The binder covers a mostly helical face of bL17, a protein of the bacterial large ribosomal subunit, where arginines and lysines lie among leucines and isoleucines.

Target: MRHRKANKKLGRPTDQRIALLKNQVTQLLLHGKITTTEAKARATKRLAEKTITIARAGDLHAKRQAREVVNNADAFKKLFAEIAPRFKDRPGGYVRMVKLPPRRGDATPMAMIMLAED

Starting binder, 93 residues: DEEEEEEEEEEEEYDKELIRFLKFLFRIYGDPEELAQFLRELFEEEEYAEVLRQAIEYAKKYNRYFARILMRILEEFLREQREKRRKKKKKKQ

This is the structural model for those sequences.
Amino acid sequence: MRHRKANKKLGRPTDQRIALLKNQVTQLLLHGKITTTEAKARATKRLAEKTITIARAGDLHAKRQAREVVNNADAFKKLFAEIAPRFKDRPGGYVRMVKLPPRRGDATPMAMIMLAED
Amino acid sequence: DEEEEEEEEEEEEYDKELIRFLKFLFRIYGDPEELAQFLRELFEEEEYAEVLRQAIEYAKKYNRYFARILMRILEEFLREQREKRRKKKKKKQ
């Protein structure tokens, strides 16, 4: 009945992108910094900052929302016990991005993102 | 027939994951332009229009202002894509 091929590319790459993004946020929270392509770094930074903002509330509602992004138990504990309290009095700017030299081979723009110090 | 059913189930599962993610994003993004920018950075040009259409359909249920702004952004994006195709056509001539 439906023409199943019309949007096939949307299903597979879309799911993989969402999963990669969530994993990158998780790794940033666990290790304090990650290196990736500039485009991925921008998306990861945006979601991580929103996730930290959510976590500052610290209540059950915040934990349920943060679970949509952070599935790793160690990262989740660190987010609520250490990272969010560190930024309690800061209205934003929780993640810093630094451009890096292009990757060898394909010259892809690269960046490092890291949790801000305070 | 079996292949058709498997592909439909796979597409439905991916759509559910995208919709779940969009529902989450609507809860944390208060500015439709900011949300659209995030989706633009996350998804390729080929995917973005469809992702935005799904976001619009969801938003129509809960926030008409949000949906209206996203519709405008989609219209502008589609116009830009048509202009890119015209420029490409001119170069080949």
């Amino acid at each position: 009945m439906r023409h199943r091929k019309a949007n096939k590319k949307l299903g597979r790459p879309t799911d993989q992108r969402i999963a990669l993004l969530k994993n990158q946020v998780t790794q940033l929270l666990l290790h304090g910094k990650i290196t990736t392509t500039e485009a991925k770094a921008r998306a990861t930074k945006r979601l991580a900052e929103k996730t930290i903002t959510i976590a500052r509330a610290g209540d059950l509602h915040a934990k349920r929302q943060a679970r949509e992004v952070v599935n790793n138990a160690d990262a989740f504990k660190k987010l609520f016990a250490e990272i969010a309290p560190r930024f309690k009095d800061r209205p934003g700017g929780y993640v810093r991005m630094v451009k890096l030299p292009p990757r060898r081979g394909d010259a892809t723009p690269m960046a490092m993102i890291m949790l801000a110090e305070d | 027939d079996e292949e058709e059913e498997e592909e439909e189930e796979e597409e439905e599962e991916y759509d559910k994951e995208l919709i779940r993610f969009l529902k989450f994003l609507f809860r944390i993004y208060g500015d439709p332009e900011e949300l659209a920018q995030f989706l633009r950075e996350l998804f390729e040009e080929e995917e973005y229009a469809e992702v935005l259409r799904q976001a619009i359909e969801y938003a129509k249920k809960y926030n008409r202002y949000f949906a209206r702004i996203l519709m405008r952004i989609l219209e502008e994006f589609l116009r830009e894509q048509r202009e890119k195709r015209r420029k490409k056509k001119k170069k080949k001539q």

Nothing here is measured in a lab: every structure and effect comes from computational prediction. Each candidate is compared with the parent sequence, the best design up to that point. Mutations are always in the binder, and the residues they contact belong to the target.

Q: Loop residue Phe43 rests against the target's Thr14, Arg17 and Ile18. Should I expect leucine in its place to leave binding intact, or change it?

A: Expect a change for the worse. Leucine only grazes Thr14, and is probably too small to fill this patch. The parent keeps Phe43.

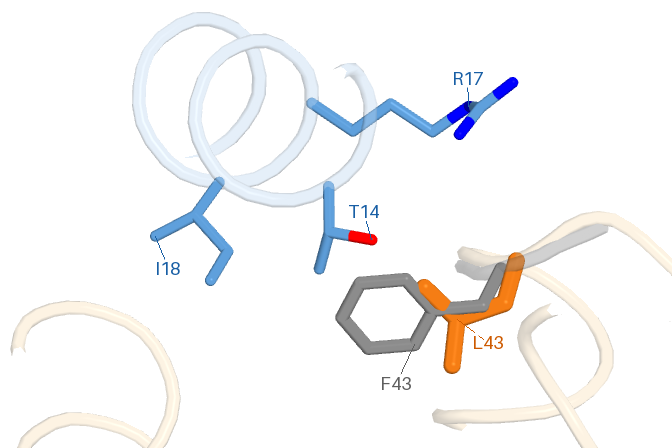
Leucine (orange) in place of Phe43 (gray), with target Thr14, Arg17 and Ile18 (blue). The close-ups each come from a single predicted structure, whose polar contacts are dashed; the description keeps to bonds found in a majority of the models.

Q: In helix 2, Phe38 lies on target Leu21, Ala43, Arg46 and Leu47. How does predicted binding shift, if at all, with glutamate there?

A: It shifts downward, so Phe38 stays. Glutamate forms a salt bridge with Arg46, which apparently cannot repay the lost nonpolar packing.

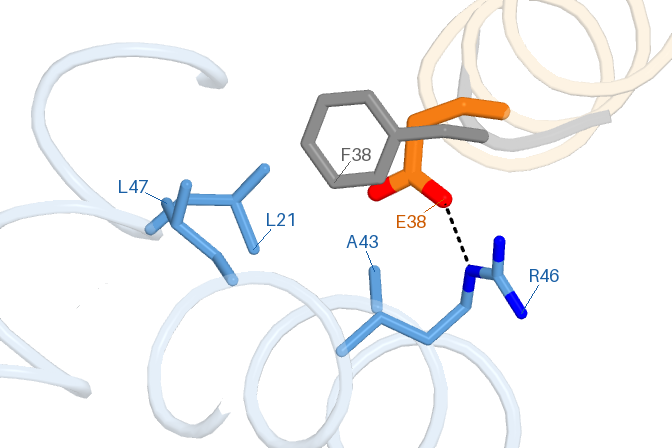
Glutamate in place of Phe38, with target Leu21, Ala43, Arg46 and Leu47.

Q: Arg27, in helix 1, brushes target His61 and Gln65. How would histidine in its place change engagement?

A: Predicted engagement is about unchanged. Histidine skims only Gln65, and this marginal position seems to contribute little. Arg27 stays.

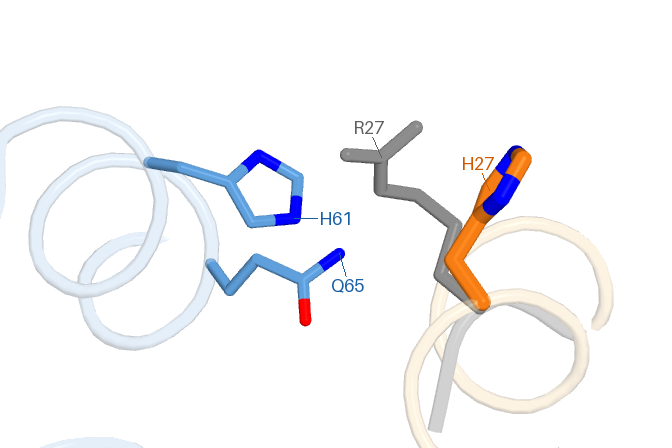
Histidine in place of Arg27, with target His61 and Gln65.

Q: Arg20, in helix 1, forms a salt bridge with target Glu68. Is a candidate with tyrosine there predicted to bind better or worse?

A: Neither; it is about the same. Tyrosine finds no lasting partner, suggesting the bridge is dispensable. The parent keeps Arg20.

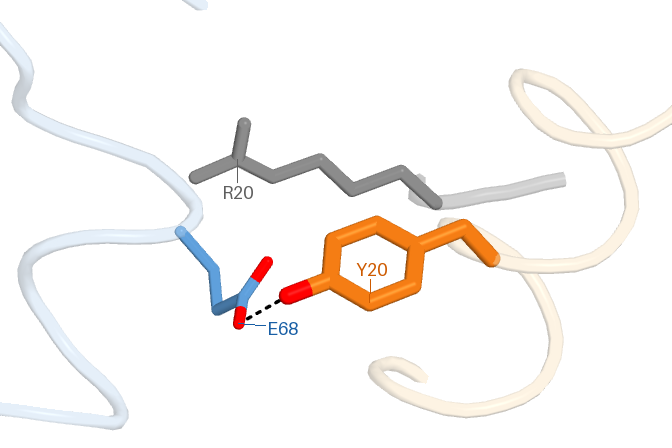
Tyrosine in place of Arg20, with target Glu68.

Q: Tyr29, in the loop after helix 1, leans on target Lys50. Should I expect phenylalanine in its place to change binding?

A: Yes, the prediction improves, and this candidate becomes the parent. The ring still meets Lys50, so the contacts do not explain the gain. Perhaps a ring without a hydroxyl better suits lysine's hydrocarbon stem.

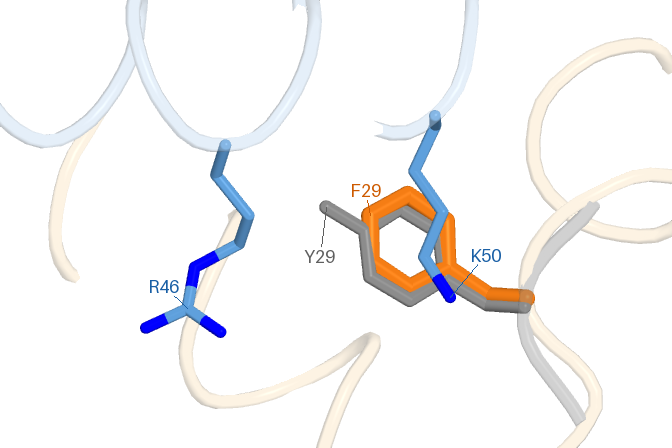
Phenylalanine in place of Tyr29, with target Arg46 and Lys50.

Q: With Phe29 against target Lys50, how does predicted binding shift with aspartate in its place?

A: It falls, and Phe29 stays. Aspartate pairs with the charge of Lys50, but the ring's broad contact seems to be worth more.

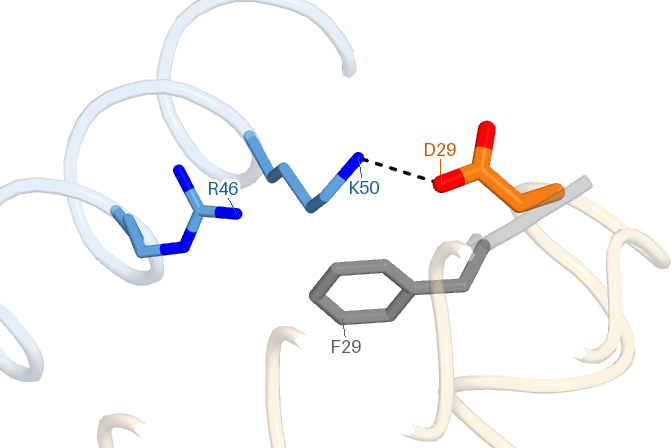
Aspartate in place of Phe29, with target Arg46 and Lys50.

Q: In helix 1, Glu11 has no regular partner, while Tyr14 touches target Gly11 and hydrogen-bonds to Arg12. In helix 2, Glu34 bridges to target Lys50, and Glu41 meets Arg42 and Ala43 and bridges to Arg46. How would glutamine in place of Glu11 and Glu34, methionine in place of Tyr14 and alanine in place of Glu41 change engagement?

A: They weaken predicted engagement and are dropped. Gln34 hydrogen-bonds to target Arg46, while Gln11, Met14 and Ala41 merely graze Asn7, Leu10 and Ala39, respectively. Lost charge pairing and ring contact may both matter, but no single mutation can be blamed.

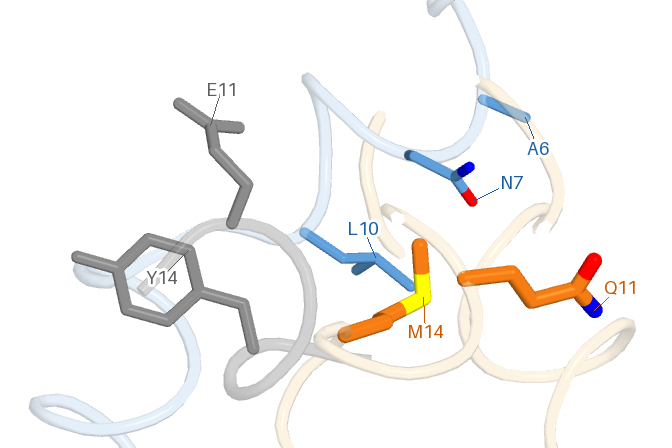
Methionine in place of Tyr14 and glutamine in place of Glu11, with the old binder overlaid on the new pose and target Ala6, Asn7 and Leu10.

Q: Glu10, in helix 1, has no consistent target contact. Does tryptophan there give better or worse predicted binding?

A: Neither. Tryptophan settles against target Arg12, but an extra contact at the rim evidently adds little. Glu10 stays.

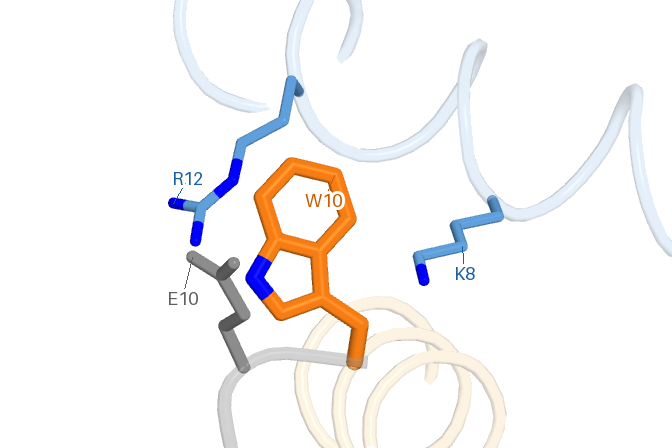
Tryptophan in place of Glu10, with the old binder overlaid on the new pose and target Lys8 and Arg12.

Q: In helix 1, Glu17 touches target Asp15 and Leu18 touches Thr14. Glu41 bridges to target Arg46, and Arg53, in helix 3, has no partner. Should I expect a change from aspartate in place of Glu17, isoleucine in place of Leu18, and methionine in place of Glu41 and Arg53?

A: Expect a change for the worse; the parent stands. Ile18 meets target Leu10 and Thr14, and Met53 stays free. Asp17 sits near the like-charged target Asp15, and Met41 touches Arg42 and Arg46 without a salt bridge. Either could contribute to the drop.

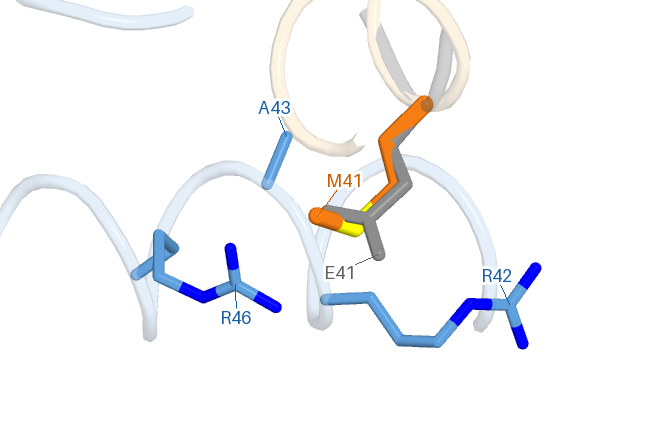
Methionine in place of Glu41, with target Arg42, Ala43 and Arg46.

Q: Glu46, in helix 3, skims target Asn7. How does predicted binding shift with aspartate there?

A: It hardly moves. The shorter acid loses a contact that was probably too faint to matter. Glu46 stays.

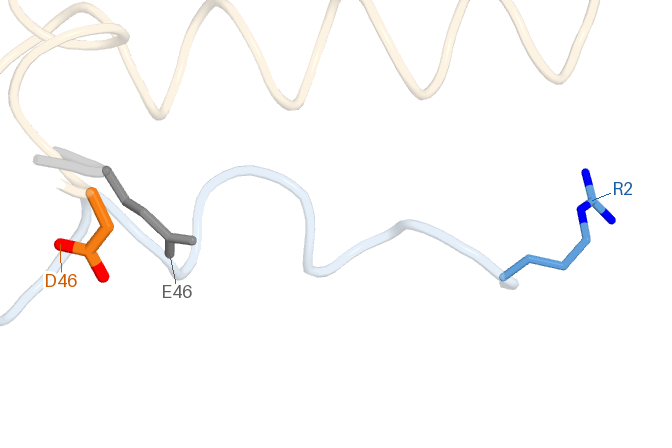
Aspartate in place of Glu46, with target Arg2.

Q: Asp15, in the binder's helix 1, has no partner. In helix 2, Glu41 bridges to target Arg46 and Leu42 rests on Arg17 and Leu21; in helix 3, Glu50 touches target Leu10. How would asparagine in place of Asp15, aspartate in place of Glu41 and Glu50, and valine in place of Leu42 change engagement?

A: They strengthen predicted engagement, and all four enter the parent sequence. Asp41 now bridges to target Arg42, Val42 keeps Leu21, and Asn15 and Asp50 have no steady partners. Shorter side chains may seat helix 2 more comfortably, though the credit belongs to the set.

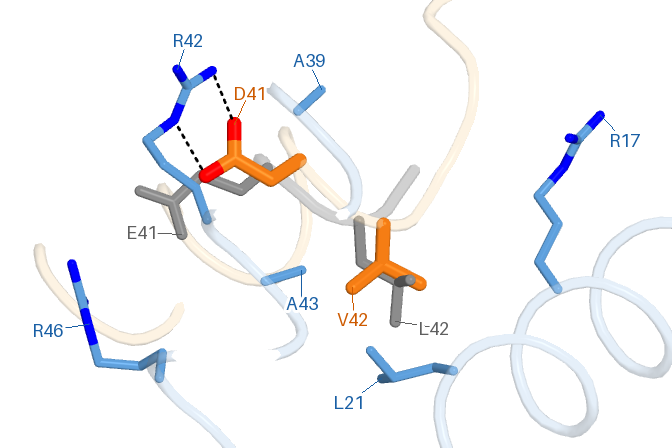
Aspartate in place of Glu41 and valine in place of Leu42, with target Arg17, Leu21, Ala39, Arg42, Ala43 and Arg46.

Q: In helix 1, Glu8 is unpaired and Glu10 now bridges to target Arg12. Phe29 covers target Arg46 and Lys50, and Asp41 bridges to Arg42. Is predicted binding better or worse with aspartate in place of Glu8, glutamine in place of Glu10, leucine in place of Phe29 and glutamate in place of Asp41?

A: Worse, so none is kept. Asp8 and Gln10 are unpaired, Leu29 reaches only target Lys50, and Glu41 switches its bridge back to Arg46. Losing the ring is one plausible cause among several.

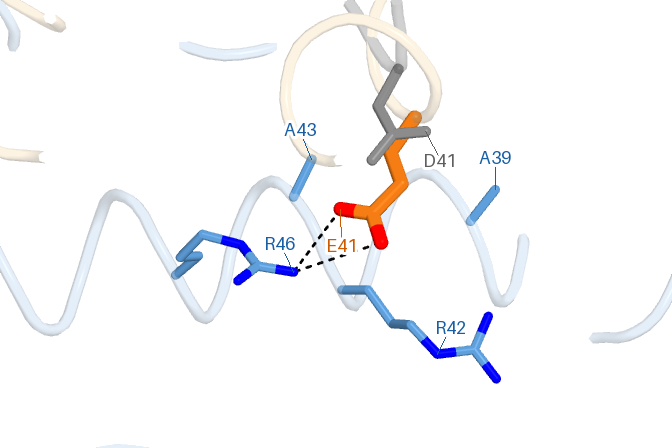
Glutamate in place of Asp41, with target Ala39, Arg42, Ala43 and Arg46.

Q: Phe38 still spans target Leu21, Ala43, Arg46 and Leu47. Should I expect methionine in its place to leave binding intact?

A: No, predicted binding declines, and Phe38 stays. Methionine holds Arg46 and Leu47 but loses Leu21 and Ala43. This hollow seems to need a ring's breadth as well as nonpolar character.

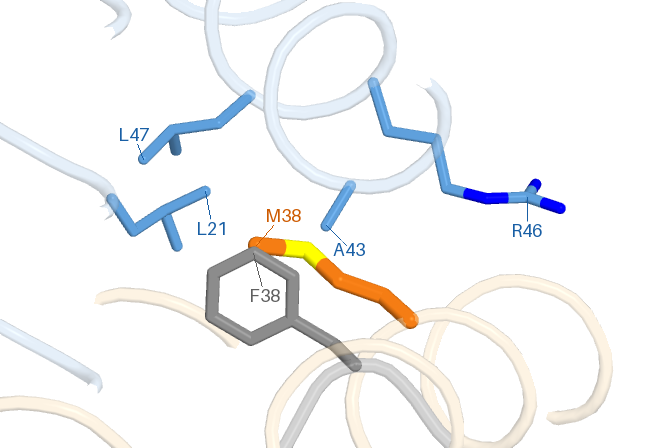
Methionine in place of Phe38, with target Leu21, Ala43, Arg46 and Leu47.

Q: Phe21, in helix 1, rests on target Ile18, Leu21 and Lys22, and Phe43 on Thr14, Arg17 and Ile18. Glu34 bridges to target Arg46 and Lys50, and Glu47, in helix 3, to Arg17. How does predicted binding shift with arginine in place of Phe21, serine in place of Glu34, methionine in place of Phe43 and asparagine in place of Glu47?

A: It drops sharply, and the parent stands. The binder repositions, with Arg21 bridging to target Asp15, Ser34 grazing Lys50, Met43 keeping only Thr14 and Asn47 meeting Leu10. Removing two rings and two acids together probably undoes the original fit.

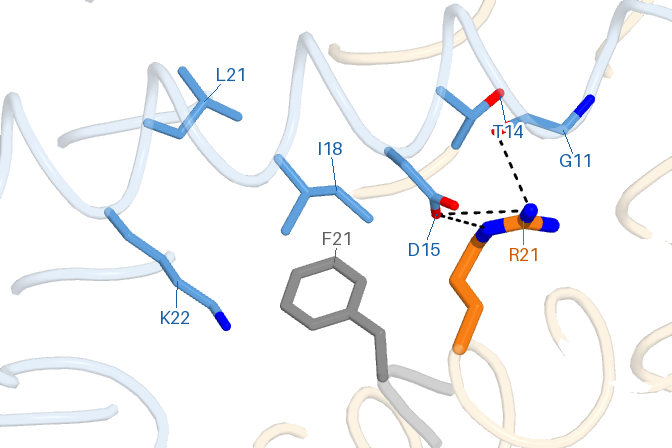
Arginine in place of Phe21, with target Gly11, Thr14, Asp15, Ile18, Leu21 and Lys22.

Q: Phe29 lies across target Arg46 and Lys50. How would methionine in its place change engagement?

A: It weakens predicted engagement, so Phe29 stays. Methionine keeps both partners, but the binder's Val42 loses target Leu21 and Phe43 loses Ile18. A rigid ring may help steady the wider interface.

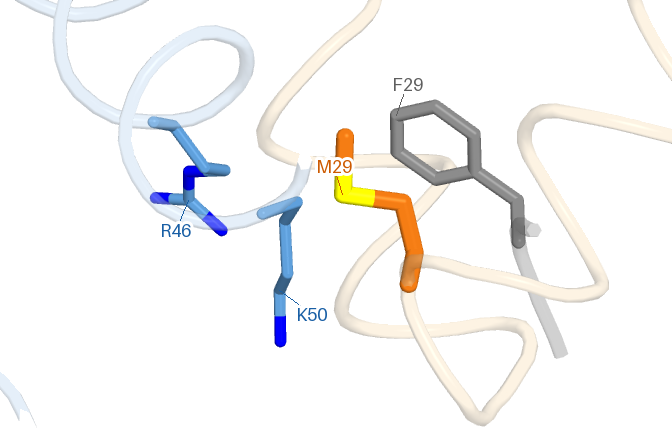
Methionine in place of Phe29, with target Arg46 and Lys50.

Q: Glu47 forms a salt bridge with target Arg17. Would a candidate with lysine there be predicted to bind better or worse?

A: Neither, and Glu47 stays. Lysine lies against target Pro13 instead. The bridge appears expendable, perhaps because the binder's Glu44 also pairs with Arg17.

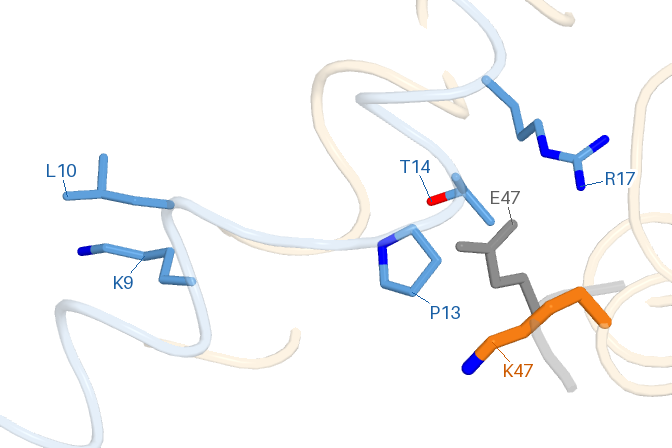
Lysine in place of Glu47, with target Lys9, Leu10, Pro13, Thr14 and Arg17.

Q: Glu5, in helix 1, and Glu46 have no partners, Phe21 covers target Ile18, Leu21 and Lys22, and Glu47 bridges to Arg17. Should I expect a change from glutamine in place of Glu5, valine in place of Phe21, asparagine in place of Glu46 and lysine in place of Glu47?

A: Expect weaker binding; none is kept. The binder sits differently, with Val21 on target Thr14, Asp15 and Ile18, and Lys47 near the like-charged Arg17. Gln5 and Asn46 stay free. Since Lys47 alone is tolerated, losing Phe21 is the leading suspect, though this is not isolated.

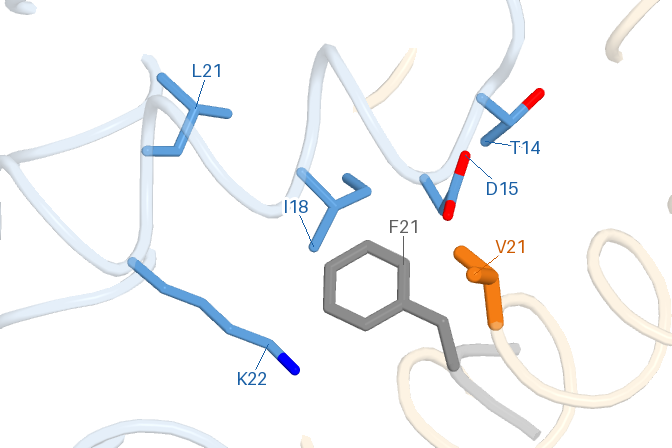
Valine in place of Phe21, with target Thr14, Asp15, Ile18, Leu21 and Lys22.

Q: In the current parent, Phe43 still covers target Thr14, Arg17 and Ile18. How does predicted binding shift with leucine in its place here?

A: It falls steeply, and Phe43 stays. Leucine only brushes Thr14 and Arg17. The loss is larger than in the starting binder, possibly because the smaller Val42 next door leaves more depending on the ring.

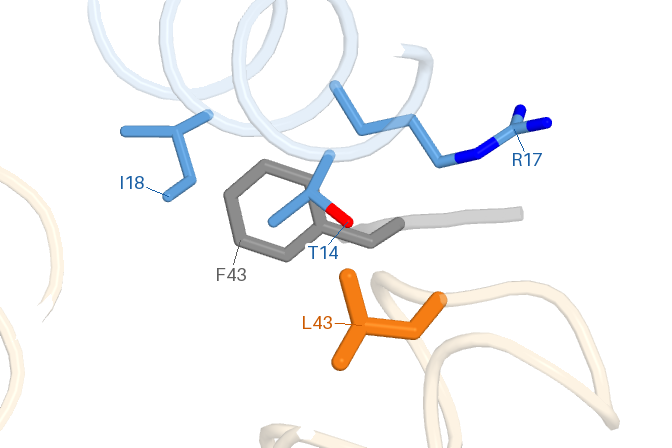
Leucine in place of Phe43, with target Thr14, Arg17 and Ile18.

The best design carries Asn15, Phe29, Asp41, Val42 and Asp50. It is predicted to bind far better than the start, with a confidently modelled interface.

Final binder: DEEEEEEEEEEEEYNKELIRFLKFLFRIFGDPEELAQFLRDVFEEEEYADVLRQAIEYAKKYNRYFARILMRILEEFLREQREKRRKKKKKKQ

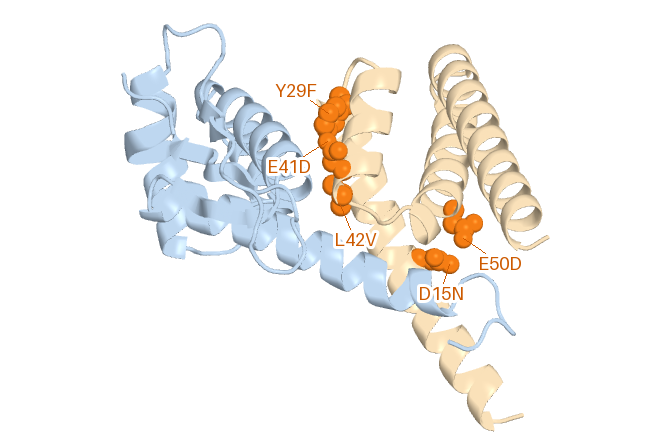
The final complex, with the target pale blue, the binder pale orange and side chains that differ from the start as orange spheres.

The predictions favor aromatic rings on this target's nonpolar patches and on the stems of its basic side chains. Phenylalanine is preferred at binder position 38 over target Leu21, Ala43 and Leu47, at 43 over Thr14, Arg17 and Ile18, and at 29 over Arg46 and Lys50. Phe21 probably belongs with them, though it is changed only in combination. The binder's Phe24 and Ile28 extend the packing but are untested.

Around these rings, the favored design sets Glu34 against target Arg46 and Lys50, Asp41 against Arg42, and Glu44 against Arg17, with the compact Val42 on target Leu21; their individual worth is unresolved. Binder positions 10, 20, 27, 46 and 47 each tolerate the single substitution tried. The predictions argue against replacing a central ring with a smaller or more flexible side chain, or trading one for a salt bridge, however positive the target's surface looks.